The target is an anti-sigma factor antagonist from Streptosporangiaceae, or possibly one domain of that protein.

Target sequence: MFQADLTINDGIVVIQLSGDLDASSAPSFHEILQQAAGHSPERLCLAMHNLKYISSAGVRGLVFARQKMGDDVEVIVEGANESVAETIRLTGMEHALTIRSSFSG

The starting design, a 64-residue minibinder: SNEIDRVADRFIALVKKGDPGLIEEIREVGHQLLDLLDNAEDPDAFMRMTKKTVKRVLKLLAQQ

The predicted pose of the binder on its target:
């Protein structure tokens, strides 16, 4: 089951993602990204430690996040597993984001 | 758009397997995806980035 939980501290918004980010869950992701943007953060962290899968529909959500936040906001992907990270690379998103390794490396 | 996403997912899944036995299927799905992307009106950033990736992969496979 997909879950996205938003926390805010000063200029940093963290969205904790779990489950599968695909066509069925992308609308929920889109909605929480709009909520995150409403806080005008300096940095957005997409915590993917518990995210098992991302489809093309999910990657479109990452594109939306990049565009919605604007150039001044750092968008960070943290803790993506090997499979999720490879999908992000194969769709060309890796240079638009700051990607940090998972703790289990 | 939904069809582009489905075919993109298929392409990505095939590439991630890293199986030389799938090269012909990767080519077929890759060209299908390029056709969809080339015929898309008003392509968004995802489509433009995906098109570049598909072209790169197909070029590498042609060097076999």
């Amino acid at each position: 089951m997909f879950q996205a939980d938003l926390t805010i501290n000063d200029g940093i918004v963290v969205i904790q993602l779990s489950g599968d980010l695909d066509a069925s869950s992308a609308p929920s992701f889109h909605e929480i990204l709009q909520q995150a943007a409403g806080h005008s953060p300096e940095r957005l962290c997409l915590a993917m430690h518990n995210l098992k899968y991302i489809s093309s529909a999910g990657v479109r959500g990452l594109v939306f996040a990049r565009q919605k936040m604007g150039d001044d906001v750092e968008v960070i992907v943290e803790g993506a597993n090997e499979s999720v990270a490879e999908t992000i690379r194969l769709t060309g998103m890796e240079h638009a984001l700051t990607i940090r390794s998972s703790f289990s490396g | 758009s939904n069809e582009i996403d489905r075919v993109a997912d298929r392409f990505i899944a095939l590439v991630k397997k890293g199986d030389p036995g799938l090269i012909e299927e990767i080519r077929e799905v890759g060209h299908q995806l390029l056709d969809l992307l080339d015929n898309a009106e008003d392509p968004d950033a995802f489509m433009r980035m995906t098109k570049k990736t598909v072209k790169r992969v197909l070029k590498l496979l042609a060097q076999q």

The site spans two helical stretches of the target. One carries Ser56, Ala57, Val59, Arg60 and Val63, with Ser55 in the adjoining loop; the other runs from Ser83 to Glu94 and includes Leu90 and Met93. The binder approaches with its first and third helices, and every swap is made in the binder. All structures are computed, and each outcome reflects how a prediction model rates the interface rather than any measurement of binding.

## Trial 1: Positions 16, 46 and 49

The swaps are p.Lys16Tyr, p.Phe46Tyr and p.Met49Gln. Lys16 hydrogen-bonds to the target's Ser83 and Thr87, Phe46 rests against Ser56, Val59, Arg60 and Thr91, and Met49 covers Gly92 and Met93. The variant ranks far worse than the starting design and cannot be placed reliably. Adding polar groups to a hydrophobic patch may be costly, but no swap can be singled out.

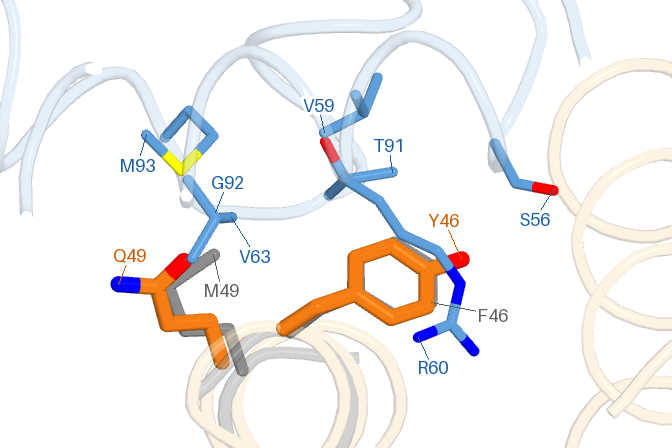
The swaps p.Phe46Tyr and p.Met49Gln near target Val59, Arg60 and Met93, with old side chains gray, new ones orange and target residues blue. Each close-up shows one of several predicted models, with close polar atoms joined by dashes; only those that persist from model to model count as bonds in the text.

## Trial 2: Positions 5, 16 and 49

This trial combines p.Asp5Phe, p.Lys16Arg and p.Met49Asn. Asp5 touches the target's Ser56 and forms a salt bridge with Arg60; the other two sit as before. The ranking is essentially unchanged, so the starting design remains the running best. Phe5 lies against Ser56, Ala57 and Arg60, Arg16 pairs with Glu86, and Asn49 only grazes the target. Gains and losses may cancel.

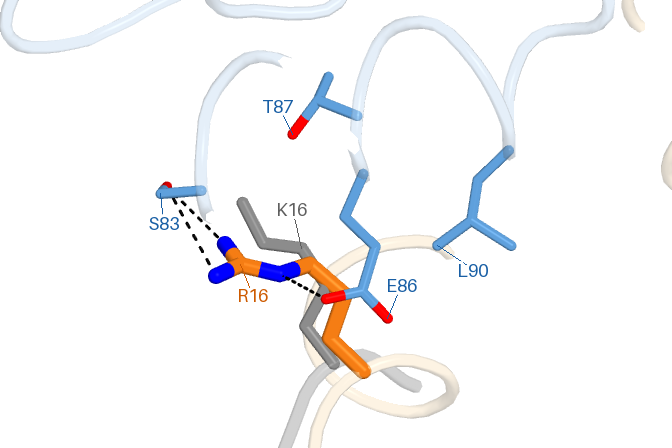
The swap p.Lys16Arg beside target Ser83, Glu86, Thr87 and Leu90.

## Trial 3: Position 5

Alone, p.Asp5Arg reverses the charge paired with the target's Arg60. It ranks far worse, and no dependable pose emerges. Since a variant with neutral phenylalanine here holds its rank, repulsion between arginines is a likelier cause than the lost salt bridge alone.

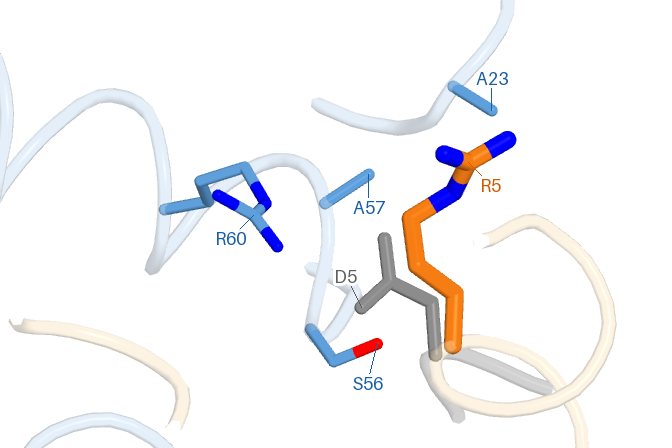
The swap p.Asp5Arg with target Ser56, Ala57 and Arg60.

## Trial 4: Position 9

The swap p.Asp9Ser shortens a first-helix residue that touches the target's Ser55 and hydrogen-bonds to both the backbone and side chain of Ser56. The result ranks far worse, with its placement uncertain. Ser56 begins a helix, where exposed backbone NH groups welcome a carboxylate, and serine probably cannot match that reach or charge.

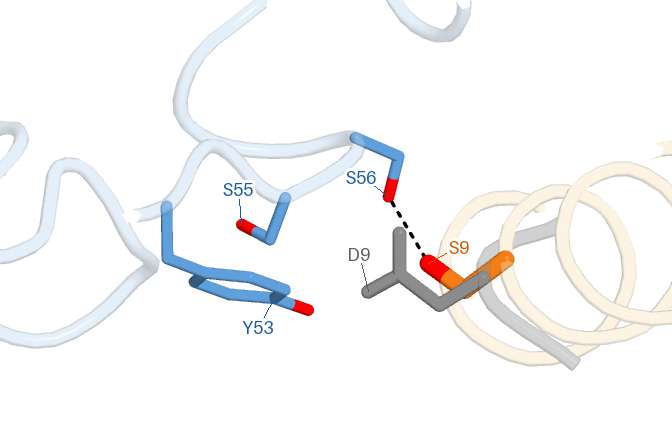
The swap p.Asp9Ser near target Tyr53, Ser55 and Ser56.

## Trial 5: Position 16

With p.Lys16Val, the binder gives up a long side chain that hydrogen-bonds to the target's Ser83 and Thr87 and lies along Glu86 and Leu90. The variant ranks about level with the running best and is not kept. Valine still touches Ser83 and Glu86 without those hydrogen bonds, suggesting that they contribute little.

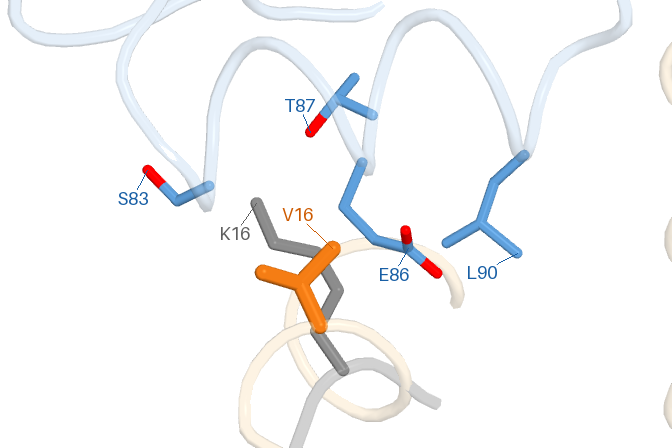
The swap p.Lys16Val against target Ser83, Glu86, Thr87 and Leu90.

## Trial 6: Positions 12, 15 and 44

Here p.Ile12Phe, p.Val15Ile and p.Asp44Pro come together. Ile12 meets the target's Thr87, Val15 meets Leu90, and Asp44, in a binder loop, pairs with Arg60. The combination ranks far worse and yields no trustworthy pose. Crowding along the first helix, a lost charge or a stiffened loop could each be responsible.

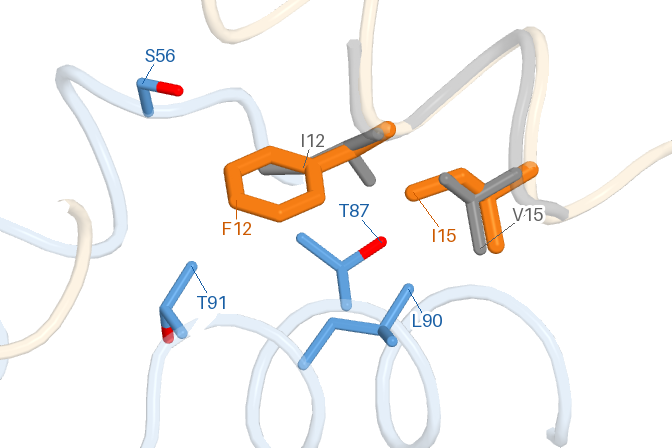
The swaps p.Ile12Phe and p.Val15Ile near target Thr87, Leu90 and Thr91.

## Trial 7: Positions 16, 49 and 53

This variant carries p.Lys16Tyr, p.Met49Leu and p.Thr53Phe. Lys16 and Met49 have their starting contacts, while the binder's Thr53 touches the target's Leu90 and hydrogen-bonds to its backbone. Against the running best, it ranks far worse. Tyr16 touches Ser83 and Glu86, Leu49 keeps Met93 but not Gly92, and Phe53 lies on Leu90 and Thr91. Hydrogen bonds disappear at positions 16 and 53, and the binder's Phe46 leaves Thr91, so the rings may unsettle the fit.

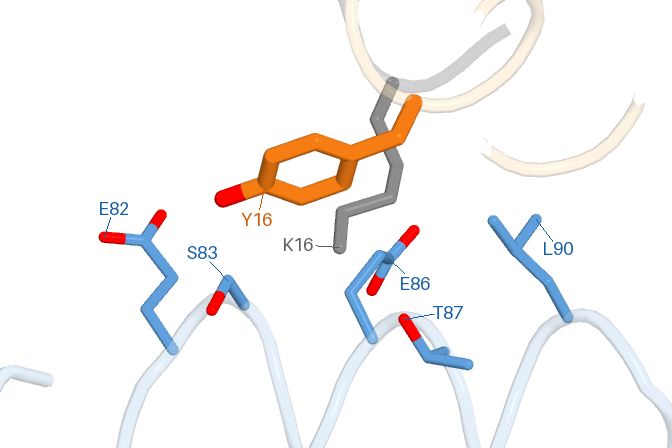
The swap p.Lys16Tyr among target Ser83, Glu86, Thr87 and Leu90.

## Trial 8: Position 4

The swap p.Ile4Trp enlarges a first-helix residue that only brushes the target's Arg60. This design ranks far worse. Tryptophan is just as marginal a neighbor of Arg60, so the contacts do not explain the drop.

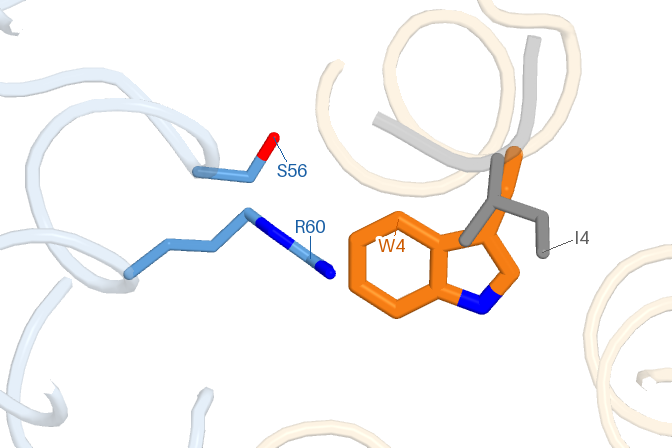
The swap p.Ile4Trp near target Ser56 and Arg60.

## Trial 9: Position 1

At the binder's N-terminus, p.Ser1Glu replaces a residue that scarcely reaches the target's Arg60. The ranking hardly moves, and the swap is not retained. Glutamate skims the target's Ala23 and forms no salt bridge, perhaps because the chain end is too loosely held.

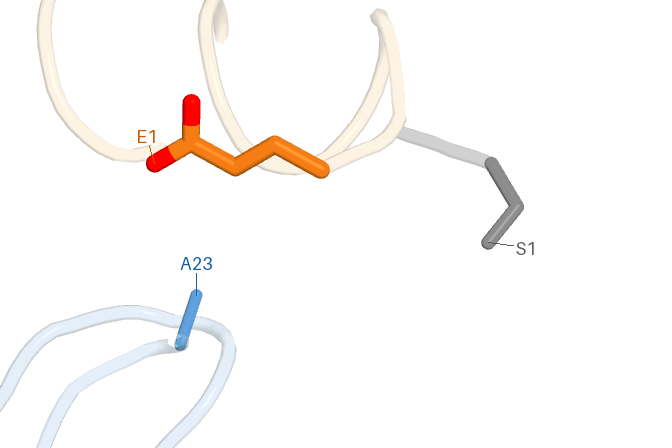
The swap p.Ser1Glu near target Ala23, with the old binder laid onto the new pose.

## Trial 10: Positions 5, 8 and 9

The swaps p.Asp5Pro, p.Ala8Asn and p.Asp9Trp all face the target's Ser56. Asp5 also pairs with Arg60, Ala8 makes only glancing contact, and Asp9 supplies hydrogen bonds. Together they rank far worse, leaving the pose unresolved. Proline may distort the helix, and losing Asp9 is already costly by itself.

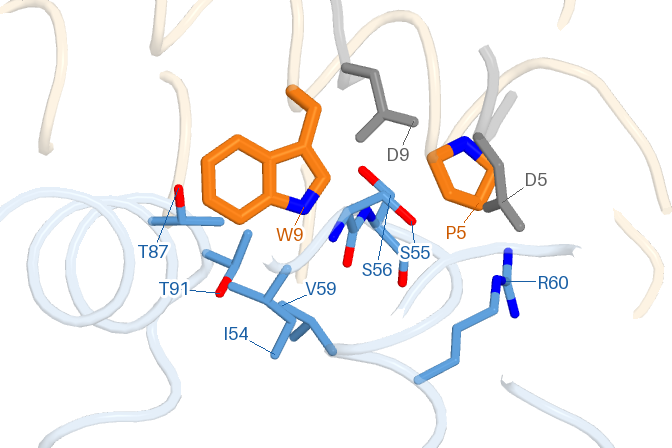
The swaps p.Asp9Trp and p.Asp5Pro near target Ser55, Ser56 and Arg60, with the variant laid onto the earlier pose.

## Trial 11: Position 47

On the third helix, p.Met47Glu changes a residue that hardly meets the target's Arg60. The variant ranks better and becomes the running best. Glu47 forms a salt bridge with Arg60, joining the binder's Asp5 and Asp44, while Phe46 gains contact with the target's Val63. Charge pairing, closer packing or both may account for the gain.

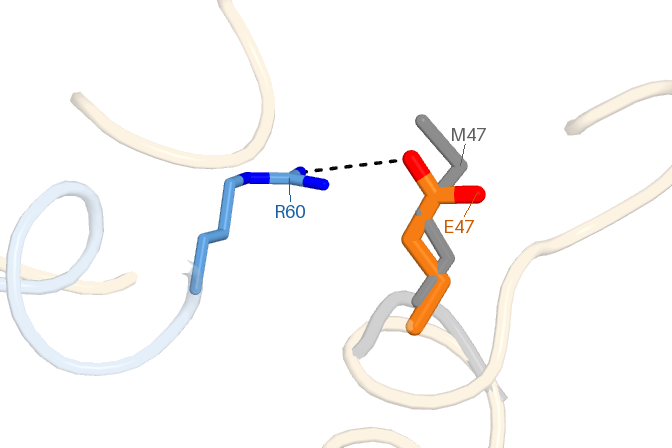
The swap p.Met47Glu beside target Arg60.

## Trial 12: Positions 42, 53 and 57

Next come p.Asp42Gln, p.Thr53Lys and p.Val57Ile. Asp42 has no stable contact, Thr53 rests on the target's Leu90, and Val57 grazes it. The design ranks better, and all three swaps are carried forward. Lys53 lies across Leu90 and Gly92, hydrogen-bonds to the Arg89 backbone and pairs with Glu94, while Gln42 and Ile57 add no contacts. The binder's Thr50 also gains a hydrogen bond to the target's Thr91 backbone. Lysine's reach and charge offer a plausible explanation, though its effect is not isolated.

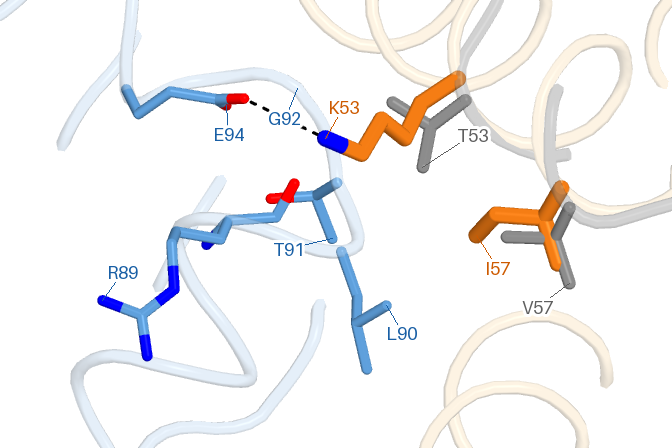
The swaps p.Thr53Lys and p.Val57Ile near target Arg89, Leu90, Gly92 and Glu94.

## Trial 13: Positions 5, 41 and 50

The swaps are p.Asp5His, p.Glu41Pro and p.Thr50Val. Asp5 touches the target's Ser56 and pairs with Arg60, Glu41 makes no lasting contact, and Thr50 hydrogen-bonds to the Thr91 backbone. Ranking better, this variant takes over as the running best. His5 both packs against and hydrogen-bonds to Ser56, Ala57 and Arg60. Pro41 stays clear of the target and Val50 only brushes Thr91, but the binder's Met49 now reaches Val63 and Thr91. A polar ring may suit position 5, although the credit belongs to the set.

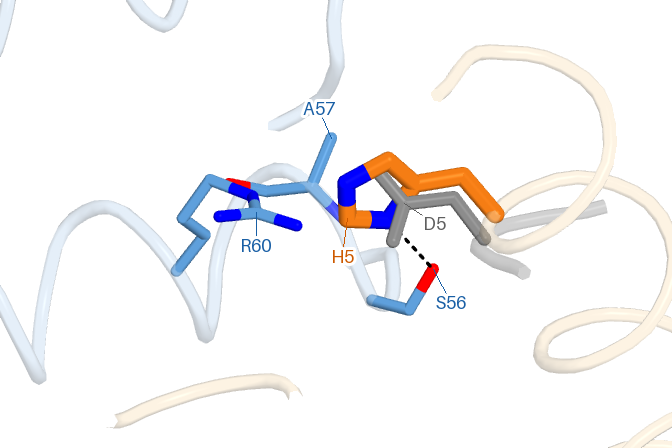
The swap p.Asp5His with target Ser56, Ala57 and Arg60.

## Trial 14: Position 9

The swap p.Asp9Tyr puts a ring where aspartate touches the target's Ser55 and hydrogen-bonds to Ser56. It ranks far worse, with no reliable placement. Because small and large replacements both fare badly, the carboxylate itself probably matters.

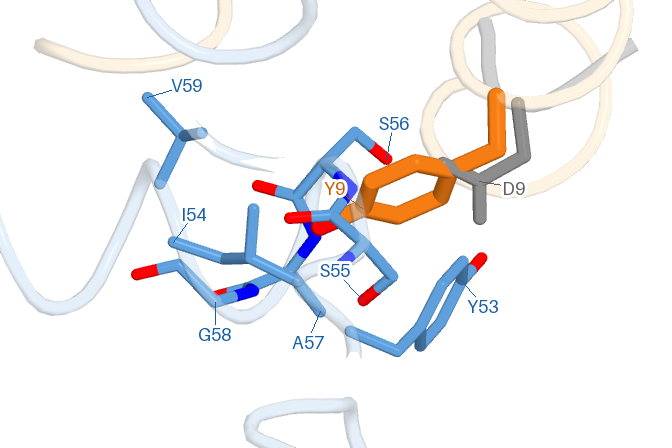
The swap p.Asp9Tyr near target Ser55, Ser56 and Ala57, with the variant laid onto the earlier pose.

## Trial 15: Positions 8, 44 and 49

This trial joins p.Ala8Gln, p.Asp44Asn and p.Met49Ser. Ala8 skims the target's Ser56, Asp44 pairs with Arg60, and Met49 spans Val63, Thr91, Gly92 and Met93. The outcome is a far worse rank and an uncertain pose. Added bulk, lost charge and reduced hydrophobic cover are all possible causes.

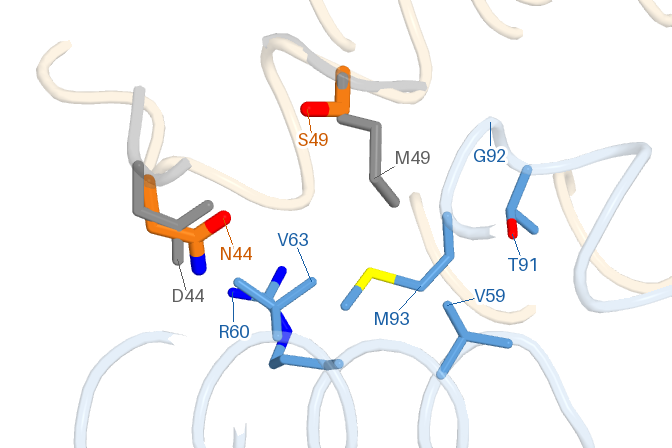
The swaps p.Met49Ser and p.Asp44Asn near target Arg60, Val63 and Met93, with the variant laid onto the earlier pose.

## Trial 16: Positions 12, 46 and 50

The swaps p.Ile12Tyr, p.Phe46Tyr and p.Val50Ile each enlarge a side chain. Ile12 touches the target's Thr87 and Leu90, Phe46 sits against Ser56, Val59, Arg60 and Val63, and Val50 grazes Thr91. The variant ranks far worse. All three new residues contact Thr91 and Tyr46 hydrogen-bonds to Ser56, but the binder's His5 loses hydrogen bonds to Ser56, Ala57 and Arg60. Extra bulk may disturb the fit around His5.

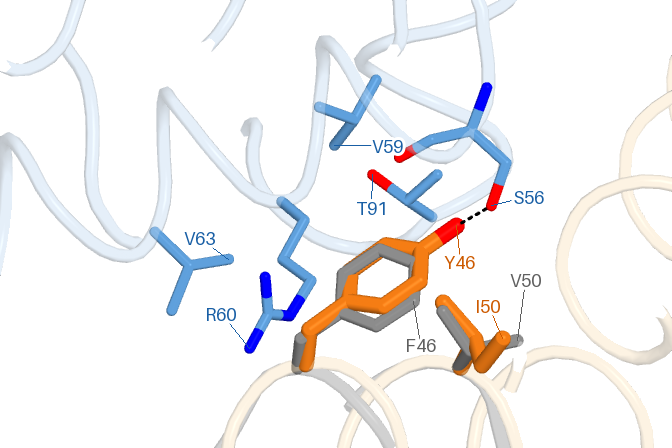
The swaps p.Phe46Tyr and p.Val50Ile among target Ser56, Val59, Arg60 and Thr91.

## Trial 17: Position 47

With p.Glu47Gln, the residue paired with the target's Arg60 becomes neutral. The two designs rank about equally, and Glu47 stays. Glutamine makes no persistent contact, and the binder's His5 loses its hydrogen bond to Arg60. The salt bridge thus seems dispensable here, and the earlier gain may owe something to removing methionine.

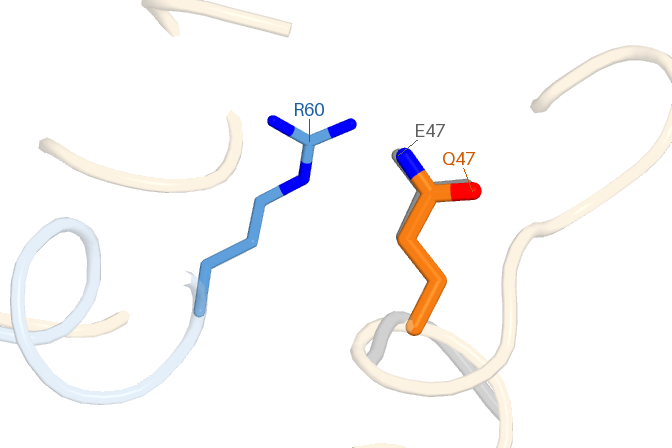
The swap p.Glu47Gln beside target Arg60.

## Trial 18: Positions 9, 12 and 50

The swaps are p.Asp9Val, p.Ile12Val and p.Val50Leu. Asp9 hydrogen-bonds to the target's Ser56, Ile12 meets Thr87 and Leu90, and Val50 brushes Thr91. This combination ranks far worse and has no credible pose. Losing Asp9 could suffice, so little can be inferred about the other swaps.

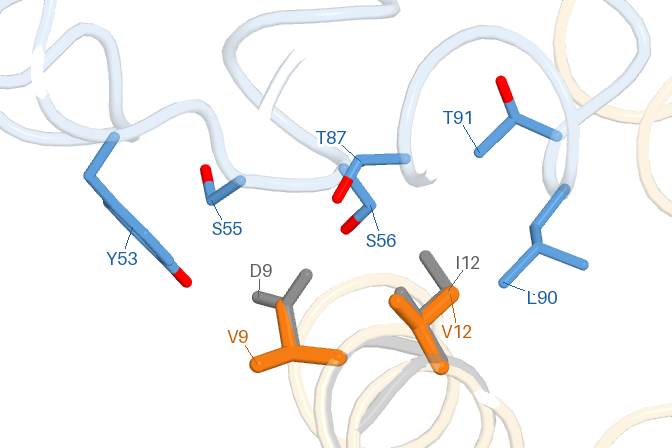
The swaps p.Ile12Val and p.Asp9Val near target Ser56, Thr87 and Leu90, with the variant laid onto the earlier pose.

## The resulting interface

The best design comes from trial 13 and ranks far better than the start, with a confidently predicted interface. It carries p.Asp5His, p.Glu41Pro, p.Asp42Gln, p.Met47Glu, p.Thr50Val, p.Thr53Lys and p.Val57Ile.

Final sequence: SNEIHRVADRFIALVKKGDPGLIEEIREVGHQLLDLLDNAPQPDAFERMVKKKVKRILKLLAQQ

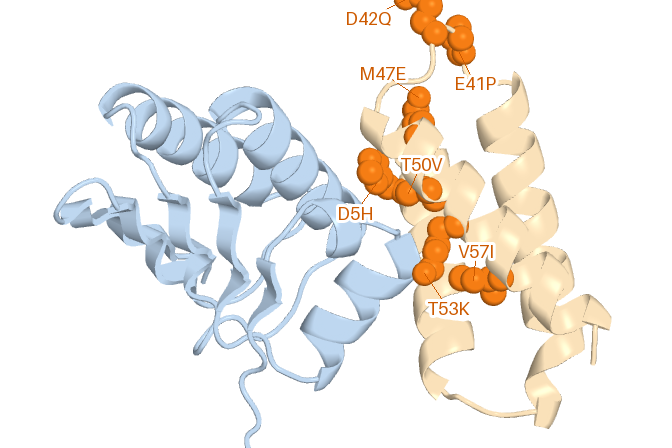
The final complex, with the target pale blue, the binder pale orange and side chains that differ from the start as orange spheres.

The predictions most clearly favor aspartate at binder position 9, hydrogen-bonded to the target's Ser56; every variant lacking it ranks far worse. Around the target's Arg60 they favor acidic or neutral partners: histidine at 5, aspartate at 44, and glutamate or glutamine at 47. The binder's Ile12, Val15, Phe46 and Met49 provide hydrophobic cover for the target surface from Val59 and Val63 to Leu90 and Met93, and a long, positive side chain at 53 reaches the target's Glu94. The evidence for positions 12, 15, 44, 46, 49 and 53, and for His5, comes from combined swaps and is less certain. Binder position 16 accepts valine as readily as lysine.

The predictions disfavor arginine at position 5 and tryptophan at 4. More tentatively, they argue against new aromatic rings at 12, 16 and 53 and tyrosine at 46, where added bulk accompanies worse ranks even when it brings new contacts.